# Antibody Fv substitutions against a CRISPR-associated protein

Target, a CRISPR-associated protein from Bacillota: MFINFSNHPHALWSAEQQTAAQRYGTVVDLAFPAIDPAADEAALDSLATVYADHILHLNPDAVLCQGECTFVYRVVQRLEAAGIPTLAACSRRKSQETTYPDGSTLKRSIFAFAGFRRYGSP

Starting Fv, numbered sequentially along each chain: VH: QVQLVQSGAEVKKPGASVKVSCKASGYTFTYSLINWMRQAPGQGLEWMGWIFPPDSLITYADKFQGRVTFTLDTSISTAYMELSRLRSDDTAVYYCARSVYGQVYYIAYWGQGTLVTVSS VL: DVVMTQSPLSLPVTLGQPASISCRSSQSLLNYAGINVLHWYLQKPGQSPQLLIYLFSNRASGVPDRFSGSGSGTDFTLKISRVEAEDVGVYYCMQNVYYPYTFGQGTKLEIK

Predicted structure:
């Protein structure tokens, strides 16, 4: 089982990202909580404990964990301490430039999945 | 003072549904797990699952999956448990209980219980 | 499911004497952080359960120091150093390491 603990349902991932996750097993979405900007560190610790304990009870092979940094750090610490590979999705930025008939240009960034990276070191 | 006050006793016929309420007071309702347990007459305790009030994250014990539904009304600090397709062996006292955090979550405060009797 | 086995199931005790209740789990209750996640509850006659001991050895607020918990892994013990009349009821051990959470069968403590 691969748990997607992020703000992006796995159905919306690129084919490359879906394939990379499926190497670990069936992909399951777990809705990422909204993090109250007014929550203190103790509230984040208790919230991270609920989600980490719930994830561990599902016995996953790997977890994608991406979202609000201070909460993600707390969840990753708990999952890695339990020996669960906890990952972030890496993206490669590509510049696209469109030239219009009048000679003007539009420049934009496109992000492509480049792999998973583990938060913890082996 | 933490209190969990449950709705009153109910008598139901087989095939009906029951909805038990659990009103919390004396603490901040957020970041607190609400567990549901039951106890048949003269029997031990059985865990039914929990709901996490801020996000409505839910776990049901497999035995009750498909028959039990947990809900919240956070505006009035109230949790609900609904059990459908009742059978005579669902006769029990139903408890809500609050988990607190201390390194892990553990069940610390219990409601007074709600007797549900299922008889023809 | 993790099976929690209590012994004895019936415990008649003379006032002022010690009492001991055993709880054995079918799996280790030691979590990933090295914490034994086992709790003890007392259900007095006509009342809902109340927490006595959490995380195998910690007394809940307001619980007298004559109650103590010990053990590790699969074997846990609740001890009452001197039984008082108010200690009558059914004692349950409980685990919340694995789904479903499970309770022991209960130990009914009575005064002889």
């Amino acid at each position: 089982m691969f748990i997607n603990f992020s703000n992006h349902p796995h159905a919306l991932w690129s084919a490359e990202q879906q394939t990379a996750a499926q190497r670990y097993g069936t992909v399951v979405d777990l809705a990422f909580p909204a993090i109250d900007p007014a929550a203190d560190e103790a509230a984040l610790d208790s919230l991270a404990t609920v989600y980490a304990d719930h994830i561990l009870h599902l016995n996953p092979d790997a977890v994608l964990c991406q979202g609000e940094c201070t909460f993600v750090y707390r969840v990753v610490q708990r999952l890695e301490a339990a020996g669960i590979p906890t990952l972030a999705a890496c993206s490669r930025r590509k510049s696209q430039e469109t030239t219009y008939p009048d000679g003007s240009t539009l420049k934009r960034s496109i992000f492509a999945f480049a792999g998973f990276r583990r938060y913890g070191s082996p | 003072q933490v209190q969990l006050v449950q709705s009153g006793a109910e008598v139901k016929k087989p095939g009906a549904s029951v909805k038990v309420s659990c009103k919390a007071s004396g603490y901040t309702f957020t970041y607190s797990l609400i567990n549901w347990m039951r106890q048949a007459p003269g029997q031990g305790l059985e865990w039914m699952g929990w709901i996490f009030p801020p996000d409505s994250l839910i776990t049901y014990a497999d035995k009750f999956q498909g028959r039990v539904t947990f809900t919240l009304d956070t505006s009035i600090s109230t949790a609900y448990m609904e059990l459908s397709r009742l059978r005579s062996d669902d006769t029990a006292v139903y408890y809500c209980a609050r988990s607190v955090y201390g390194q892990v979550y553990y069940i610390a405060y219990w409601g007074q219980g709600t007797l549900v009797t299922v008889s023809s | 499911d993790v099976v929690m086995t209590q012994s004895p199931l019936s415990l008649p005790v003379t006032l002022g004497q010690p009492a001991s209740i055993s709880c054995r789990s079918s799996q280790s209750l030691l979590n990933y952080a090295g914490i034994n996640v086992l709790h003890w509850y007392l259900q007095k006659p006509g009342q809902s359960p109340q927490l006595l001991i959490y995380l195998f050895s910690n007394r809940a607020s307001g619980v007298p120091d004559r109650f103590s918990g010990s053990g590790s892994g699969t074997d846990f013990t609740l001890k009452i150093s001197r039984v008082e009349a108010e200690d009558v009821g059914v004692y349950y051990c409980m685990q919340n390491v694995y789904y479903p959470y499970t309770f022991g069968q209960g130990t009914k403590l009575e005064i002889k």

All structures and binding effects were computed with a model, not measured.

## Mutant 1

Heavy-chain D55N with light-chain Y32L and Y99R left computed binding about level, so the starting Fv remained the working design. N55 lost the hydrogen bond to target Y51, and L32 kept only target A82 of its former partners. New hydrogen bonds, including one from R99 to target H54, may have compensated.

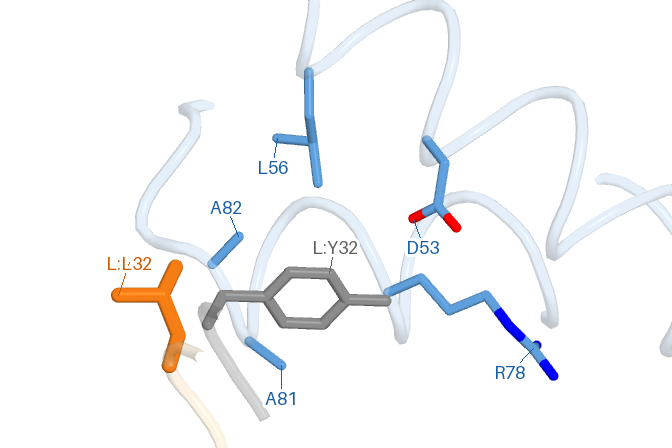
Light-chain Y32L near target L56, A81 and A82, with the old side chain gray, the new one orange and target residues blue. Only one of the repeated predictions is pictured each time, with dashes for its possible hydrogen bonds; a bond that most other predictions lack is treated as absent in the text.

## Mutant 2

With heavy-chain Y105F and light-chain N31D and V97L, the modelled interface deteriorated sharply. F105 kept its packing but lacked the hydroxyl that had bonded to the target S46 backbone. Position 97 lost its backbone hydrogen bond to target H57, while position 31 still made no stable contact.

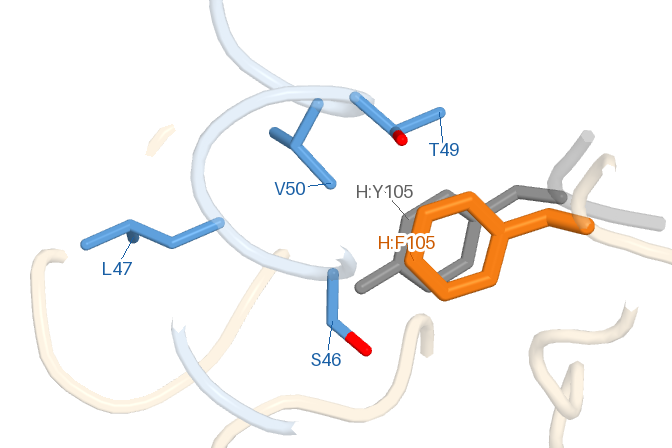
Heavy-chain Y105F beside target S46, T49 and V50.

## Mutant 3

Heavy-chain P54Y and V104T with light-chain A33R came out ahead in the prediction and became the working design. None of these positions had steadily engaged the target. Now Y54 lay against target L47 and hydrogen-bonded to the A34 backbone, while T104 bonded to target D53. These gains probably outweighed placing R33 near the similarly positive target R78.

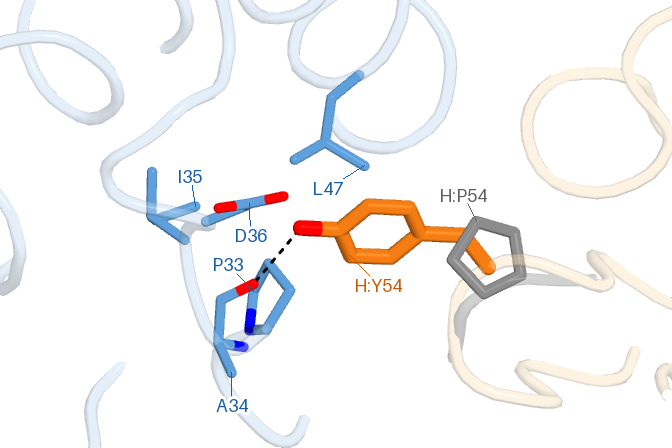
Heavy-chain P54Y near target A34, D36 and L47.

## Mutant 4

Computed binding went up with heavy-chain I58T and light-chain Y32Q, and both were kept. Tyrosine had rested against target L56, R78, A81 and A82. Glutamine retained L56, and its amide hydrogen-bonded to that residue's backbone and to target N59. Position 58 made no lasting contact, though an indirect contribution remained possible.

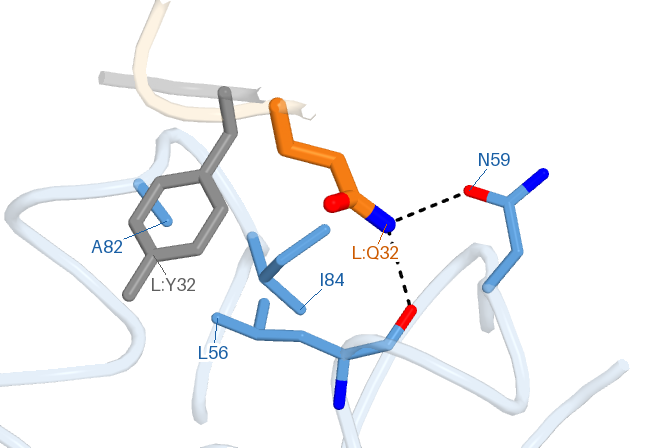
Light-chain Y32Q near target L56 and N59, with the old binder overlaid on the new pose.

## Mutant 5

Light-chain Q32F and Y99H made the Fv less likely to bind, by the model. F32 exchanged glutamine's hydrogen bonds for packing against target R78 and A81. H99 bonded to target D53 and H57 instead of H54. The pose shifted, and heavy-chain Y31 and F52 lost contacts, which may have cancelled the new bonds' value.

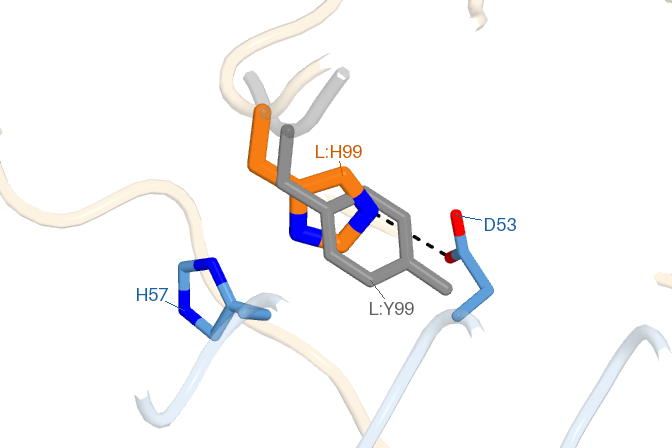
Light-chain Y99H beside target D53 and H57, with the old binder overlaid on the new pose.

## Mutant 6

Heavy-chain T104H with light-chain Q32Y and N96Q fell behind in the prediction. H104 preserved the bond to target D53. The likelier costs lay in the light chain: Y32 traded its hydrogen bonds for broader packing, and Q96 lost the backbone bond to target H57.

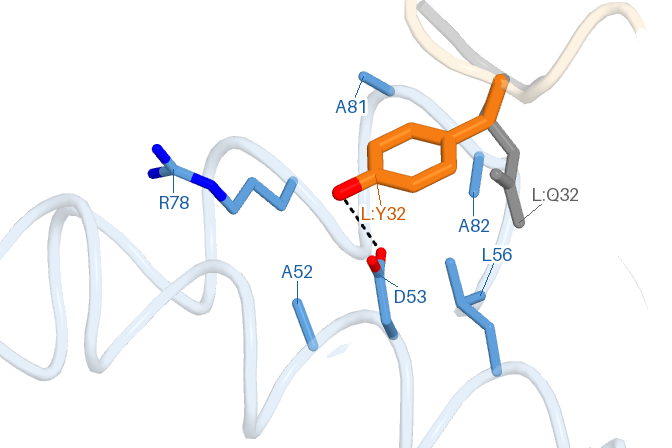
Light-chain Q32Y near target L56, R78, A81 and A82, with the old binder overlaid on the new pose.

## Mutant 7

After heavy-chain Y31R and F52H, computed binding dropped steeply. R31 gained a salt bridge to target D40, but H52 touched only target V50, where phenylalanine had also covered L47 and Y51. A smaller, more polar ring probably suited this hydrophobic patch poorly.

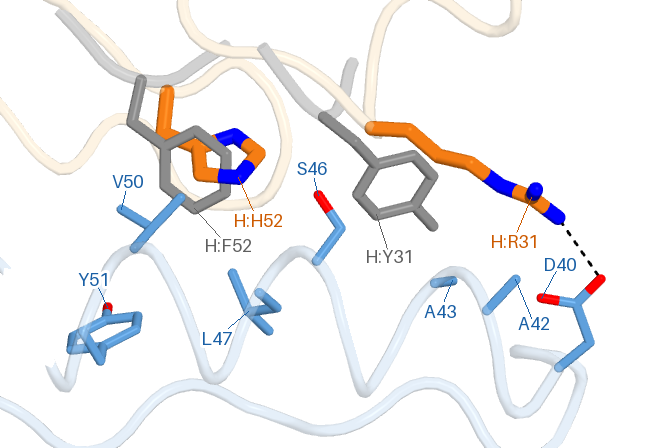
Heavy-chain Y31R and F52H near target D40, L47, V50 and Y51.

## Mutant 8

The modelled interface improved with heavy-chain Y105F and light-chain Q32F and V97N, which all entered the working design. F105 kept tyrosine's contacts with target T49, V50 and D53. F32 gave up hydrogen bonds to cover the nonpolar target L56, A81 and A82, while position 97 still only grazed target H57. Both phenylalanines had appeared in mutants that fell behind, so the accompanying substitutions apparently mattered; the contacts did not fully explain the gain.

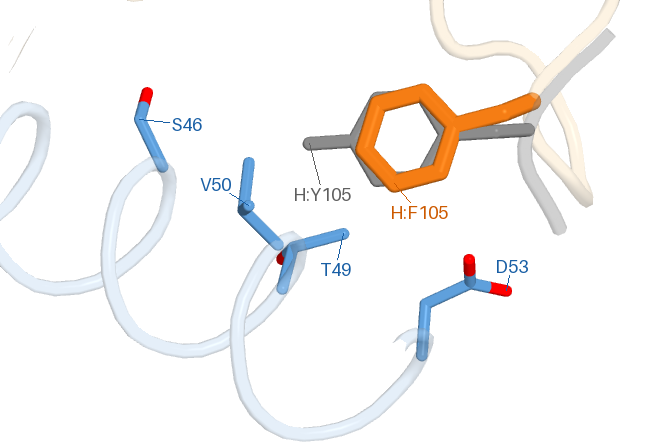
Heavy-chain Y105F beside target T49, V50 and D53.

## Mutant 9

Heavy-chain Y54Q and F105N with light-chain Y99F came out far behind in the prediction. Q54 and N105 merely brushed surfaces that the aromatic rings had covered. F99, lacking a hydroxyl, lost the hydrogen bond to target H54, and the pose moved. Any of these losses could have contributed.

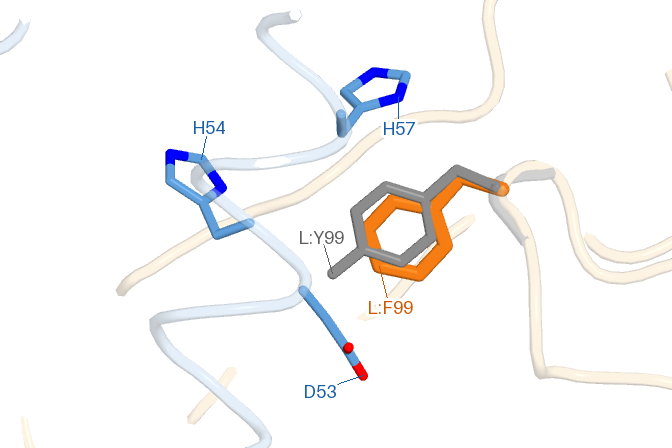
Light-chain Y99F near target D53, H54 and H57, with the old binder overlaid on the new pose.

## Mutant 10

Computed binding went down with heavy-chain T59A and light-chain Y101F. Position 59 stayed in marginal contact with target H54, while F101 engaged target H57 more fully. Heavy-chain L57 lost target H54, but other contacts appeared, leaving no clear explanation.

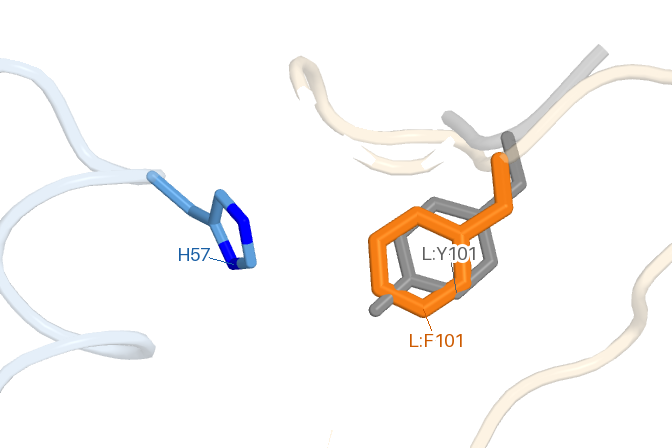
Light-chain Y101F beside target H57.

## Mutant 11

Heavy-chain F52Y, D55E and F105Y made binding much less likely, by the model. Y52 kept the same partners, and Y105 bonded to the target S46 backbone but left D53. The longer E55 abandoned target Y51 for P33 and the A34 backbone. Losing that bond to Y51, or adding a hydroxyl at the hydrophobic position 52, may have been costly.

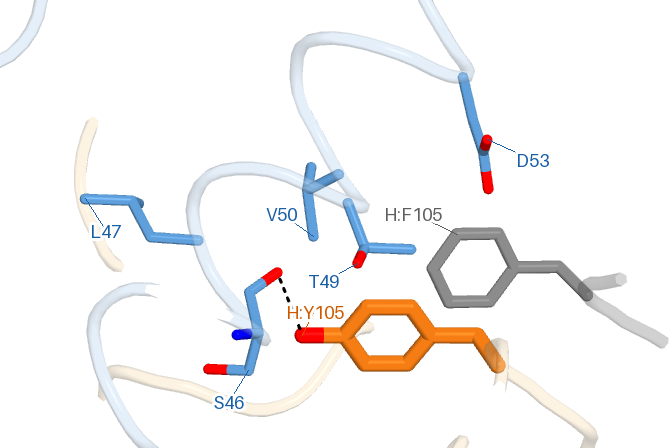
Heavy-chain F105Y near target S46, T49, V50 and D53.

## Mutant 12

With heavy-chain Y54P and F105Y and light-chain Y99F, the modelled interface deteriorated greatly. Proline gave up target A34 and L47, and Y105 exchanged target D53 for S46. F99 again lost target H54 as the pose shifted, suggesting that the tyrosine's hydrogen bond helped orient the Fv.

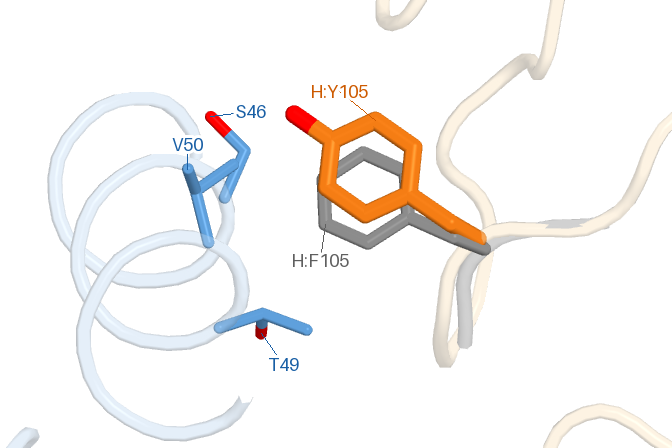
Heavy-chain F105Y beside target S46, T49 and V50, with the old binder overlaid on the new pose.

## Mutant 13

Heavy-chain F52P and light-chain F32Q sent computed binding far down. The model could not place the Fv reliably, so new contacts could not be assigned. Removing the ring that covered target L47, V50 and Y51 was the likelier cause, since glutamine had been tolerated at light-chain 32.

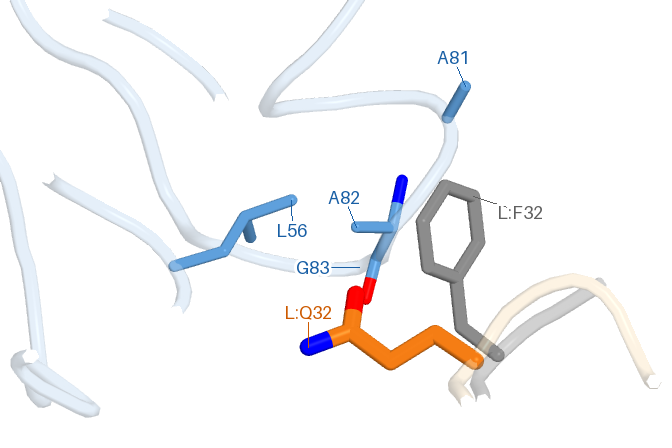
Light-chain F32Q near target L56, A81 and A82, with the mutant overlaid on the earlier design's pose.

## Mutant 14

The prediction put heavy-chain F52S with light-chain Y98F far behind. Position 98 skimmed target H57 before and after, whereas the small, polar S52 retained none of phenylalanine's packing. This again pointed to the importance of covering target L47, V50 and Y51.

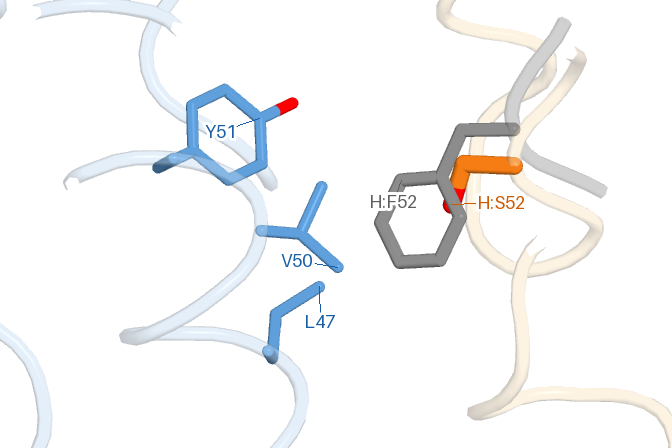
Heavy-chain F52S beside target L47, V50 and Y51.

## Mutant 15

Heavy-chain Y54M and light-chain F32I lowered computed binding sharply. Methionine touched target A43 and L47 but lost the hydrogen bond to the A34 backbone. Isoleucine reached target A82 but not L56 or A81. Hydrophobicity alone seemed insufficient to replace this pair of rings.

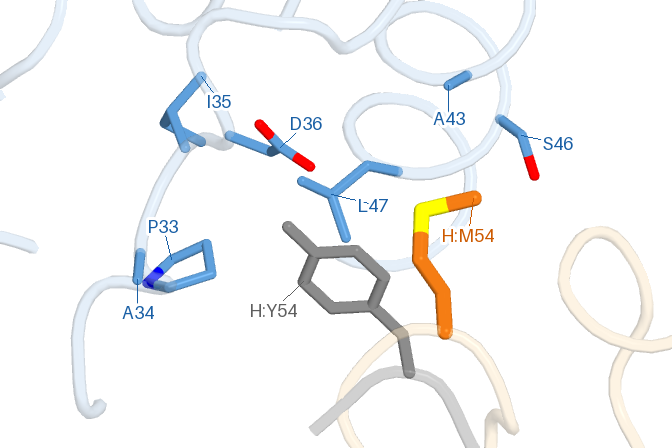
Heavy-chain Y54M near target A34, A43 and L47.

## Final design

Mutant 8 was the best overall, far ahead of the start in the prediction. It carried heavy-chain P54Y, I58T, V104T and Y105F, and light-chain Y32F, A33R and V97N.

Final sequence: VH: QVQLVQSGAEVKKPGASVKVSCKASGYTFTYSLINWMRQAPGQGLEWMGWIFPYDSLTTYADKFQGRVTFTLDTSISTAYMELSRLRSDDTAVYYCARSVYGQTFYIAYWGQGTLVTVSS VL: DVVMTQSPLSLPVTLGQPASISCRSSQSLLNFRGINVLHWYLQKPGQSPQLLIYLFSNRASGVPDRFSGSGSGTDFTLKISRVEAEDVGVYYCMQNNYYPYTFGQGTKLEIK

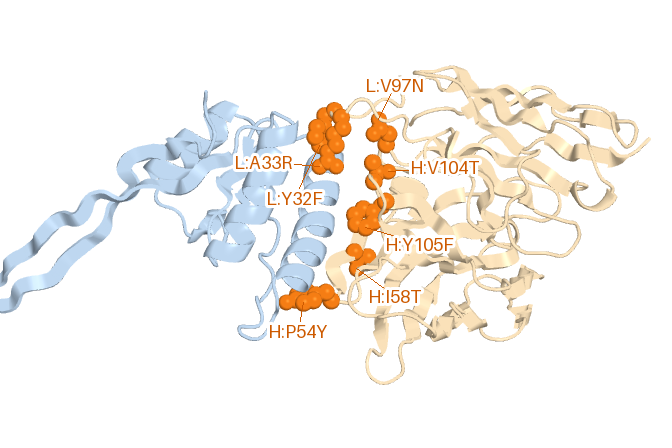
The final complex, with the target pale blue, the binder pale orange and side chains that differ from the start as orange spheres.

## What the predictions favored

No substitution was tested alone, so these preferences were inferred from combinations.

In the heavy chain, the predictions favored aromatic coverage of the helical target surface: F52 over target L47, V50 and Y51, and F105, in the final context, over target T49, V50 and D53. Y54 combined a ring against target L47 with a hydrogen bond to the A34 backbone. The short, acidic D55 bonded to target Y51, while heavy-chain Y31, W50, L57 and Y101 supplied further packing.

In the light chain, they favored a side chain at 99 that hydrogen-bonded to target H54, as tyrosine did, and the N96 backbone bond to target H57. Position 32 could use either phenylalanine across target L56, A81 and A82 or glutamine bonding to target L56 and N59.

The predictions argued against replacing heavy-chain F52 or Y54, and against phenylalanine or histidine at light-chain 99. A new salt bridge or hydrogen bond elsewhere did not rescue mutants with those substitutions.